# Reading a Response Regulator's Surface: Lessons from a Three-Helix Minibinder

An exposed tryptophan sits on a strand of this target, with a proline close by in the sequence, a flat, greasy landmark on a surface that also carries charge. What should a binder place against such a patch, and what should surround it? The target is a response regulatory domain-containing protein from Bacteria candidate phyla. Domains of this family typically receive a phosphate group as part of bacterial signaling.

Target sequence: MKHILLVDDEPELLQMLSSHFADRYTIDTATSSAAAVARFIQRRPDVVFLDVNMPGTSGVHVLKLFQEADPRVPVIMVTANSEIRIADECLKSGAFGWVPKPPRLVYMDHMAAMAMDQRRK

The tryptophan is Trp98 and the proline Pro100. Around them lie Phe96 and Arg104 in loops, and Tyr107, His110, Met111 and Met114 along a helix. Asp88 and Leu91, on another helix, form the far edge.

The binder is a minibinder of 65 residues folded as three helices. Helices 1 and 3 supply its contacts with the target.

Starting binder sequence: MTEHEAYKELVMIVQQQRNGEISYEEAKKKFDELLERVKRENPAIAEDFEIHYKANKRMIKILHQ

The two are predicted to dock like this:
Amino acid sequence: MKHILLVDDEPELLQMLSSHFADRYTIDTATSSAAAVARFIQRRPDVVFLDVNMPGTSGVHVLKLFQEADPRVPVIMVTANSEIRIADECLKSGAFGWVPKPPRLVYMDHMAAMAMDQRRK
Amino acid sequence: MTEHEAYKELVMIVQQQRNGEISYEEAKKKFDELLERVKRENPAIAEDFEIHYKANKRMIKILHQ
């Protein structure tokens, strides 16, 4: 069963996303950058959904830490902001893609599947 | 067109462009045609779908550059 890491500072959102994915994937969650990095190292995910804006750190910074640890793991940014500069920075920094907030669950399903498929090819 | 079908097609266009199966210009045309179809056939999802449509058009623009 493939493994997803969900990183967001909103516990209620993480609970909803975990419930959505749990019948098809194993799920780890993190509400801080430190927890996110620790979980990534402890059990390498097949895909990461990473919030851009968490208190105390930039999600773009966490993206770069994940890439240093394993650049083969696709990271999909989740952002409340669809502005050009944020999208540009994420993609130029090596993010696989991004999901605008509020996220559509069906869109996240297809993004995860595409990211996992691209990694194996 | 169901919500599932619409979002599947949206992501598939990005995948096709990233894999070199279709050109950047063809991907743009497919995105525009898809949005028009969603607005016509499933207006209930059109507002949120358009947000994702814009995100994906921006994504392929950056990947094309």

Structures and outcomes alike are computed, not measured: each candidate is judged from a predicted complex and the score of its interface. Each candidate is compared with the parent, the best design so far, and replaces it only if it ranks higher.

## H4D

Problem: Position 4 lies near the start of the binder's helix 1. The mutation H4D replaces an aromatic ring with a short, acidic side chain. How does the interface respond?

Solution: The candidate is superior by the score and becomes the parent. The binder's His4 packs on the target's Val106 and His110. Asp4 still packs on Val106, but now meets His110 through a hydrogen bond. A likely reason is that a small polar group suits His110 better than a second ring does.

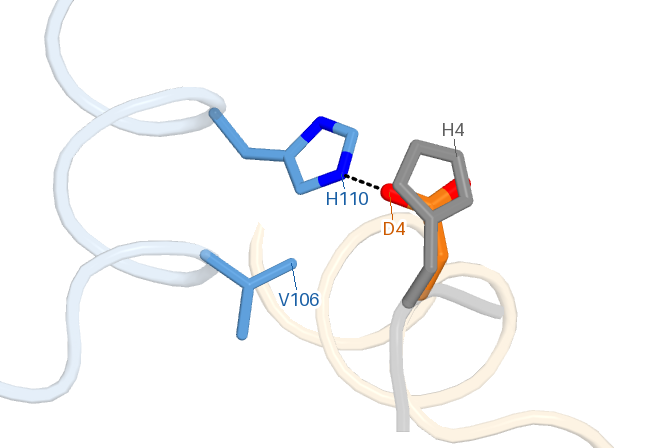
H4D in close-up, with the old side chain in gray, the new one in orange and the target's Val106 and His110 in blue. In every panel, a dashed line is a polar contact in that particular model; only those that persist from model to model count as bonds in the text.

## A44E

Problem: Position 44 is in the binder's helix 3. The mutation A44E exchanges a tiny side chain for a long, negatively charged one. What does the added charge do?

Solution: Predicted binding is unchanged, and the parent stays. Neither Ala44 nor Glu44 makes a steady contact with the target. Elsewhere, the binder's Met59 no longer packs on the target's Trp98, yet the score hardly registers it. The plain inference is that position 44 lies outside the working interface.

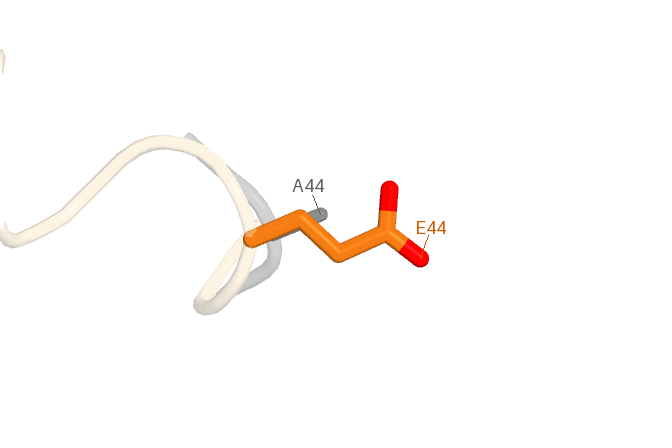
A44E in close-up, with no target residue close enough to be drawn.

## R18L

Problem: Position 18 is in helix 1 of the binder. The mutation R18L trades a long, charged side chain for a shorter, purely greasy one. Is grease a fair substitute here?

Solution: No; predicted affinity decreases sharply, and the parent is kept. Arg18 packs on the target's Phe96 and hydrogen-bonds to its backbone. Leu18 only grazes Leu91, Phe96 and Gly97. Other contacts shift too: the binder's Arg58 loses its salt bridge with the target's Asp88, and Ile51 leaves Pro100, while Leu10 gains packing on Tyr107. Leucine has no polar group to replace arginine's hydrogen bond, which probably accounts for part of the loss.

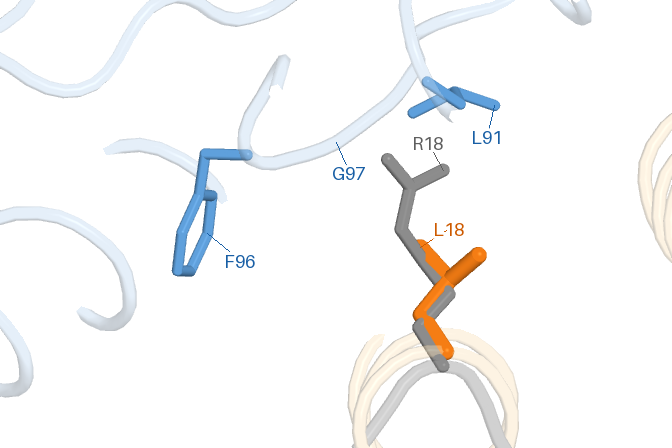
R18L in close-up, with the old binder laid onto the new pose and the target's Leu91, Phe96 and Gly97 drawn.

## N56H

Problem: Position 56 is in the binder's helix 3. The mutation N56H keeps a polar side chain but makes it larger and gives it a ring. Can the two stand in for each other?

Solution: Not according to the model: the candidate is far inferior by the score, so the parent remains. Asn56 hydrogen-bonds to the target's Tyr107. His56 keeps that hydrogen bond and packs on Tyr107 as well. On paper this looks like a gain, so the contacts do not explain the fall.

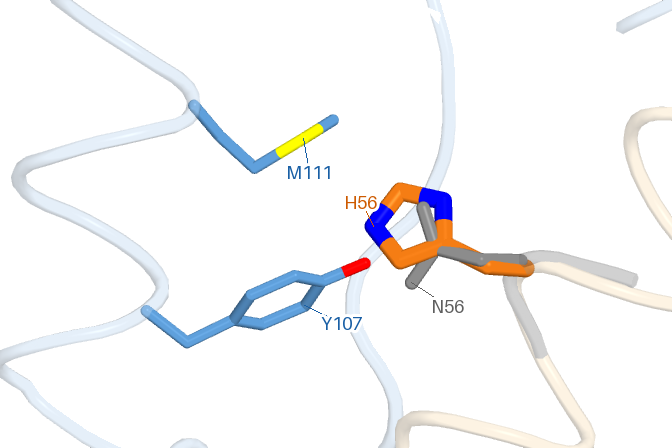
N56H in close-up, with the target's Tyr107 and Met111 drawn.

## I51V

Problem: Position 51, also in helix 3, holds a branched, greasy side chain. The mutation I51V trims it slightly while keeping its character. Does the missing carbon matter?

Solution: Predicted binding is about the same, and the parent carries on. Ile51 packs on the target's Pro100, and so does Val51. The two side chains are close in shape and equally nonpolar, which probably makes them interchangeable here.

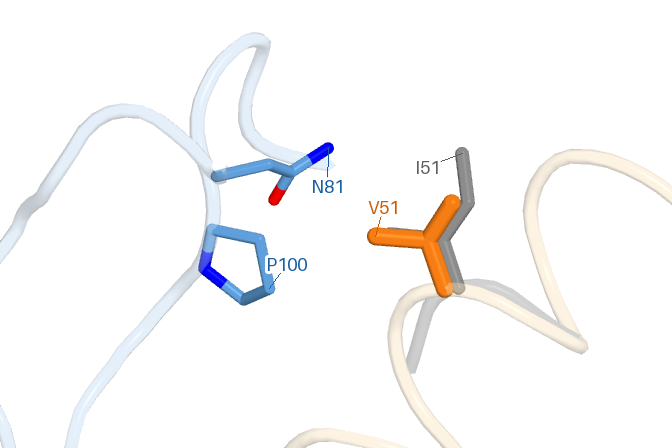
I51V in close-up, with the target's Asn81 and Pro100 drawn.

## Q15M

Problem: Position 15 is in helix 1. The mutation Q15M swaps a polar side chain for a greasy one of similar length. Which character does the site prefer?

Solution: Neither, as far as the score can tell; the modelled interaction holds level and the parent stays. Gln15 packs on the target's Met114 and Gln118. Met15 keeps Met114 but exchanges Gln118 for Phe96. One contact replaces another, which may be why the balance hardly moves.

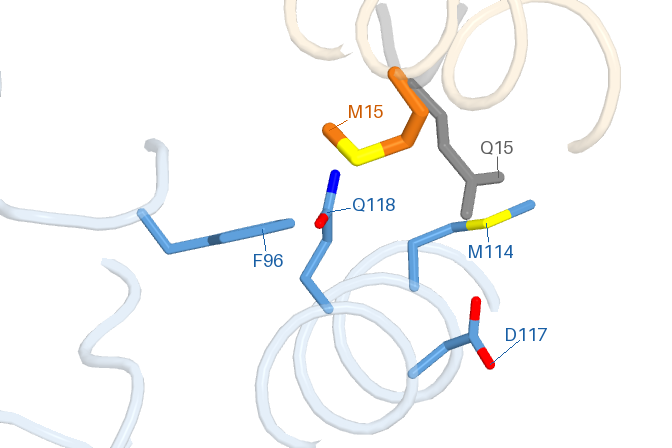
Q15M in close-up, with the target's Phe96, Met114, Asp117 and Gln118 drawn.

## K8A

Problem: Position 8 is in helix 1 and carries a lysine. The mutation K8A removes most of the side chain along with its positive charge. How much was the lysine contributing?

Solution: Very little, it seems: predicted affinity stays level, and the parent is retained. Lys8 packs on the target's His110, and the much smaller Ala8 does the same. The likely reading is that neither the length nor the charge of lysine is needed here.

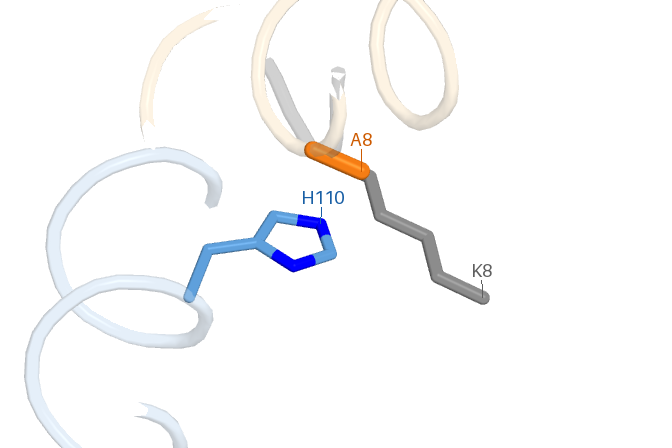
K8A in close-up, with the target's His110 drawn.

## D48R with R58K

Problem: Two mutations in helix 3 arrive together. D48R reverses a charge, while R58K keeps one but changes the group that carries it. What happens when both change at once?

Solution: The candidate is inferior by the score, and the parent stays. Asp48 forms a salt bridge with the target's Arg104; Arg48 instead sets a like charge beside it. Meanwhile Arg58, which packs on Ile84 and Asp88 and bridges to Asp88, becomes a lysine that touches Ile84 and Trp98 only. Two salt bridges vanish together, a plausible cause, but the share of each mutation cannot be separated.

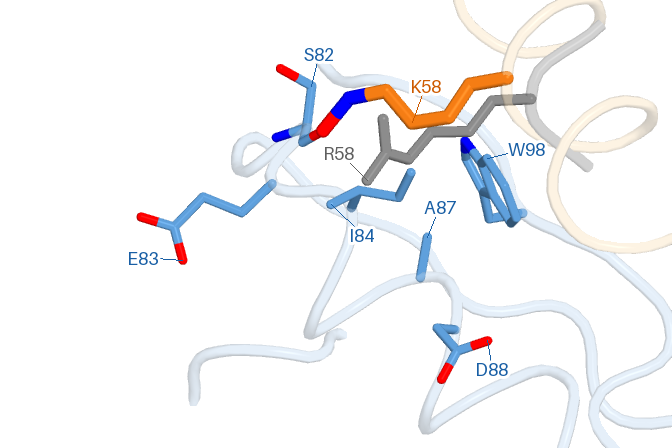
R58K in close-up, with the target's Ser82, Glu83, Ile84, Ala87, Asp88 and Trp98 drawn.

## M12K with A55V

Problem: This pair spans two helices. M12K puts a charged side chain in place of a greasy one in helix 1, and A55V enlarges a small nonpolar side chain in helix 3. What does the combination do?

Solution: Predicted binding is improved, and the candidate becomes the parent. Neither Met12 nor Lys12 makes a steady contact with the target. Ala55 and Val55 both pack on Trp98 and Pro100, and the binder's Val14 newly packs on Met114. Valine offers more nonpolar surface to the tryptophan and proline, which may help, but the pair was tried only together, so neither mutation earns the credit alone.

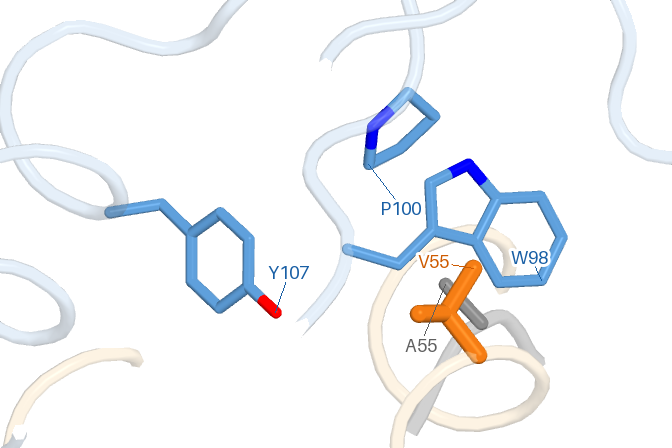
A55V in close-up, with the target's Trp98, Pro100 and Tyr107 drawn.

## A44E on the new parent

Problem: A44E returns, now alongside Lys12 and Val55. Does a changed background alter the answer at position 44?

Solution: It does not; the score is about the same, and the parent stands. Once more, neither the alanine nor the glutamate makes a steady contact with the target. The repeat supports the view that this position has little direct say in binding.

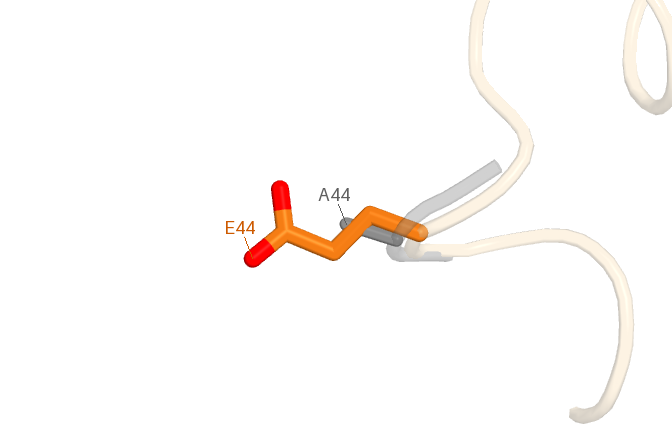
A44E in close-up on the newer parent, with no target residue close enough to be drawn.

## Q15S

Problem: Position 15 comes up again. The mutation Q15S keeps a polar side chain but shortens it considerably. Is length important?

Solution: Apparently not, since predicted binding is unchanged and the parent is kept. Gln15 packs on the target's Met114 and hydrogen-bonds to Asp117. Ser15 also packs on Met114, but hydrogen-bonds to Gln118, through both its side chain and its backbone. The binder's Arg18 gains packing on Gln118 too. The site probably offers enough alternative partners to absorb the change.

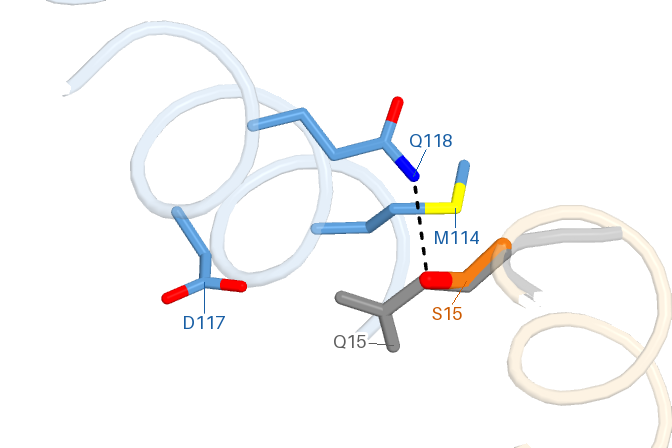
Q15S in close-up, with the target's Met114, Asp117 and Gln118 drawn.

## H52L with V55A

Problem: Two neighbors in helix 3 change together. H52L swaps a polar ring for a greasy chain, and V55A returns position 55 to its original alanine. How does this face of the helix fare?

Solution: The modelled interaction gets weaker, and the parent remains. Leu52 packs on Pro100, Arg104 and Tyr107, just as His52 does. Ala55 keeps Trp98 but loses Pro100. In helix 1, Glu3 loses its salt bridge with Arg104, and both Glu3 and Asp4 leave Val106. The smaller side chain at 55 may contribute, but the effects of the two mutations cannot be told apart.

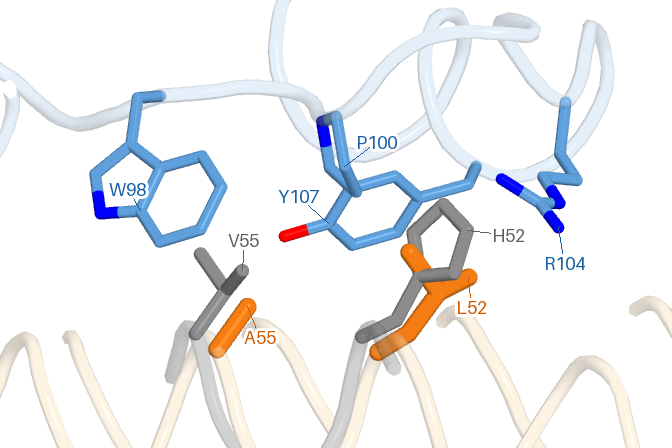
H52L and V55A in close-up, with the target's Trp98, Pro100, Arg104 and Tyr107 drawn.

## K8R

Problem: At position 8, K8R preserves the positive charge but carries it on a larger group. Does the extra size find a use?

Solution: Predicted affinity is essentially flat, so the parent continues. Arg8 packs on the target's His110, as Lys8 does. Together with the earlier alanine, this suggests a position that tolerates a wide range of sizes, with or without charge.

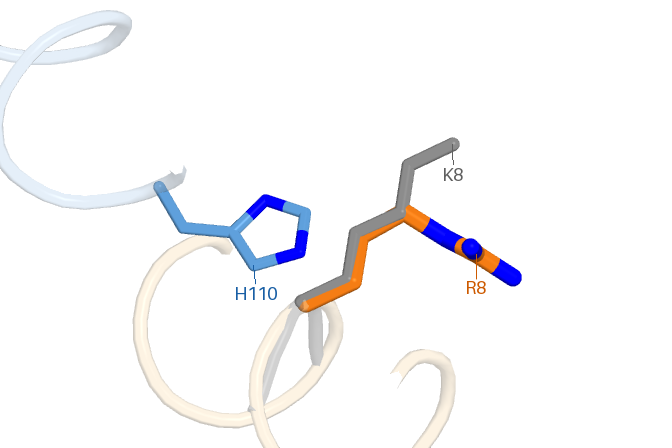
K8R in close-up, with the target's His110 drawn.

## V11A

Problem: Position 11 is in the middle of helix 1's contact face. The mutation V11A removes just two carbons. Can so small a cut be felt?

Solution: Strongly: predicted affinity decreases by a large margin, and the parent stays. Val11 packs on four target residues, Tyr107, His110, Met111 and Met114. Ala11 reaches Met114 alone. The binder's Tyr7 picks up packing on Arg104, without rescuing the score. Alanine is probably too small to fill the space valine occupies.

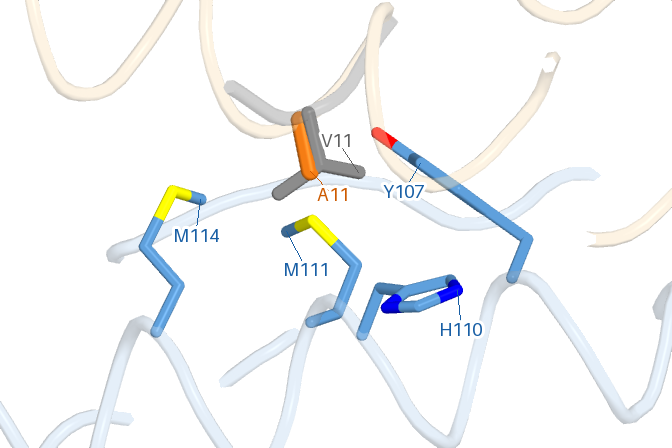
V11A in close-up, with the target's Tyr107, His110, Met111 and Met114 drawn.

## I62A

Problem: Position 62 lies toward the end of helix 3. The mutation I62A shrinks another greasy side chain. Does the edge of the interface care as well?

Solution: It does, as the candidate is inferior by the score and the parent is kept. Ile62 packs on the target's Asp88, Leu91 and Lys92, whereas Ala62 holds on to Leu91 only. Lost nonpolar bulk is the likely reason.

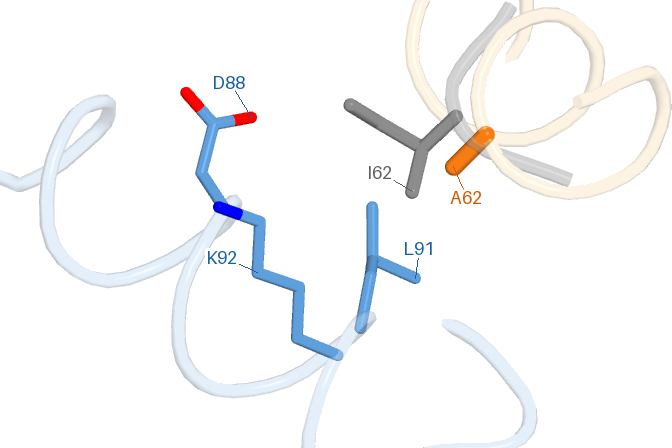
I62A in close-up, with the target's Asp88, Leu91 and Lys92 drawn.

## D4H

Problem: D4H puts the original histidine back at position 4, in a parent that has changed elsewhere. Does the first answer still hold?

Solution: It holds; predicted binding is reduced, and the parent keeps Asp4. The aspartate packs on the target's Val106 and hydrogen-bonds to His110, while His4 retains only the Val106 packing. The binder's Arg58 gains packing on Asp88 and Trp98, but this does not make up the difference. Losing the hydrogen bond to His110 is the likeliest cause.

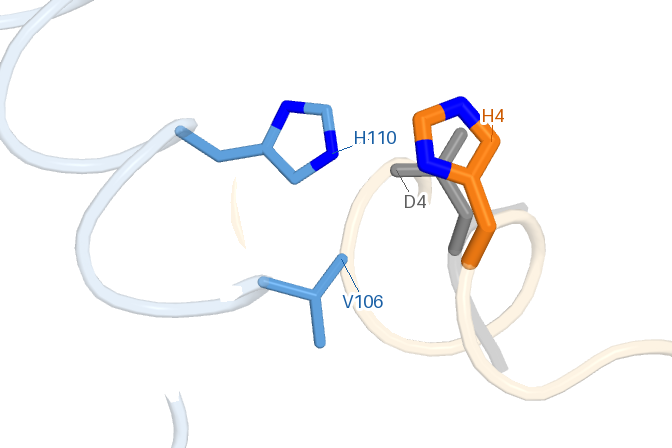
D4H in close-up, with the target's Val106 and His110 drawn.

## F31L

Problem: Position 31 is in helix 2, the helix that supplies no contacts. The mutation F31L replaces an aromatic side chain with a smaller greasy one. Can a change here reach the interface?

Solution: The candidate is superior by the score and becomes the parent. Neither Phe31 nor Leu31 makes a steady contact with the target. Two contacts even disappear elsewhere: Val14 with Met114, and Gln15's hydrogen bond with Asp117. The contacts therefore leave the improvement unexplained.

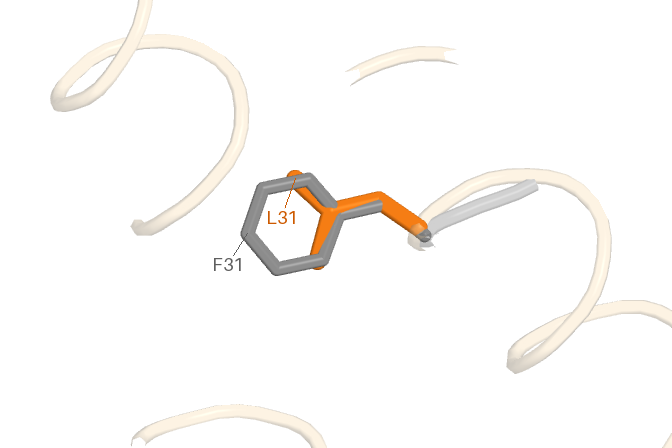
F31L in close-up, with no target residue close enough to be drawn.

## D4S

Problem: D4S keeps a small polar side chain at position 4 but removes its negative charge. Is the charge itself important?

Solution: It seems not to be, because predicted binding is unchanged; the parent stays. Asp4 hydrogen-bonds to the target's His110. Ser4 does so too, through both side chain and backbone, although the binder's Ile51 loses its packing on Pro100. Hydrogen bonding by a small side chain appears to matter more here than charge.

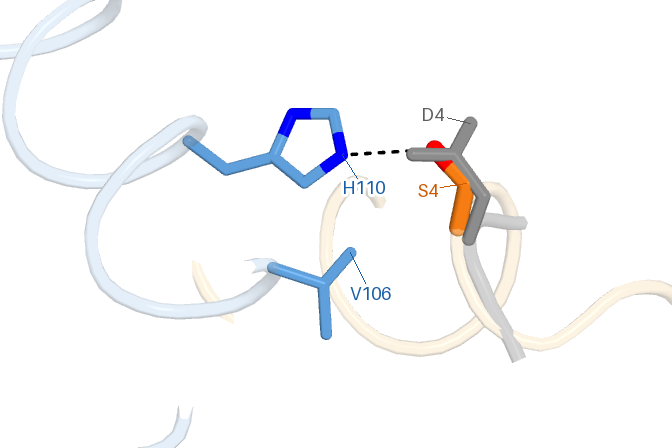
D4S in close-up, with the target's Val106 and His110 drawn.

## E3T with K12R

Problem: Two helix 1 mutations come together. E3T replaces an acidic side chain with a short neutral one, and K12R exchanges one positive charge for another. What is the net effect?

Solution: The modelled interaction gets weaker, and the parent is retained. Glu3 forms a salt bridge with the target's Arg104 and packs on Val106; Thr3 makes only slight contact with Val106. Arg12 gains packing on Met114, where Lys12 had little. The lost salt bridge is the probable cause, though the pair was not split.

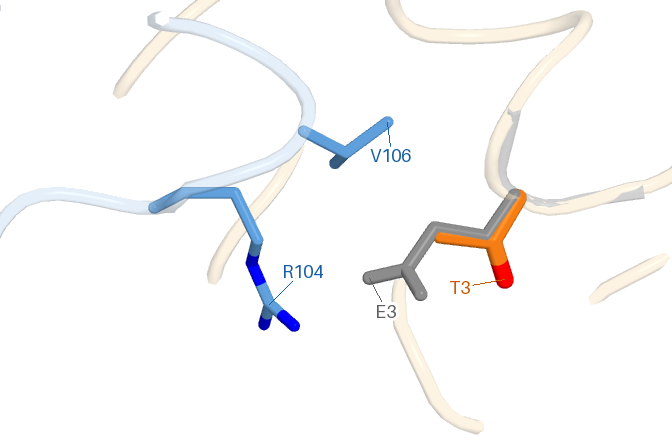
E3T in close-up, with the target's Arg104 and Val106 drawn.

## The design that remains

The best design is the parent carrying H4D, M12K, A55V and F31L. By the score it is far superior to the starting binder, and its predicted interface is a confident one. Whether it binds in reality is unknown.

Final binder sequence: MTEDEAYKELVKIVQQQRNGEISYEEAKKKLDELLERVKRENPAIAEDFEIHYKVNKRMIKILHQ

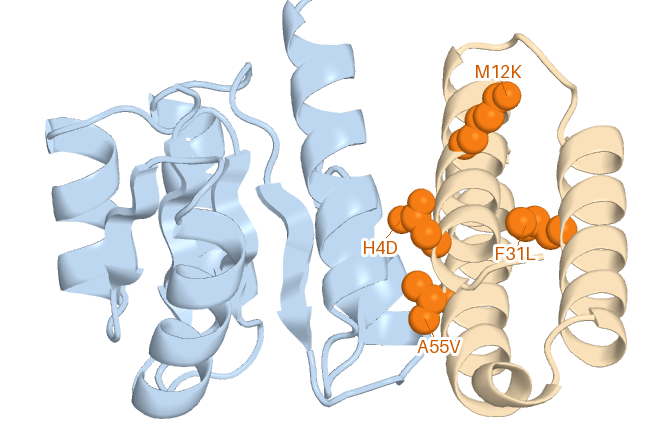
The whole final complex, with the target in pale blue, the binder in pale orange and the side chains that differ from the start shown as orange spheres.

## What this target wants from a binder

The predictions favor a greasy core with polar anchors around it. In helix 1, position 11 calls for valine rather than alanine, to fill the space among Tyr107, His110, Met111 and Met114. In helix 3, position 62 favors isoleucine over alanine against Leu91 and its neighbors. Position 51 accepts isoleucine or valine against Pro100. Valine at 55 appears in the better design both times it is compared with alanine, but always alongside another mutation, so that preference is tentative.

Among the anchors, arginine at 18 is strongly preferred over leucine for its hold on Phe96. Position 4 favors a small side chain that hydrogen-bonds to His110, whether aspartate or serine, over histidine. Asparagine at 56 is much preferred to histidine, for reasons the contacts do not show. Acidic side chains at 3 and 48 suit the positive Arg104, and arginine at 58 suits the negative Asp88, though each of these was tested only in a pair.

Positions 8, 15 and 44 tolerate everything tried, so they are reasonable places to adjust other properties. Leucine at 31 is favored over phenylalanine without touching the target, a reminder that contact lists do not tell the whole story. What the predictions advise against is trimming the greasy core, giving up the hydrogen bond at Phe96, or placing a positive charge beside Arg104.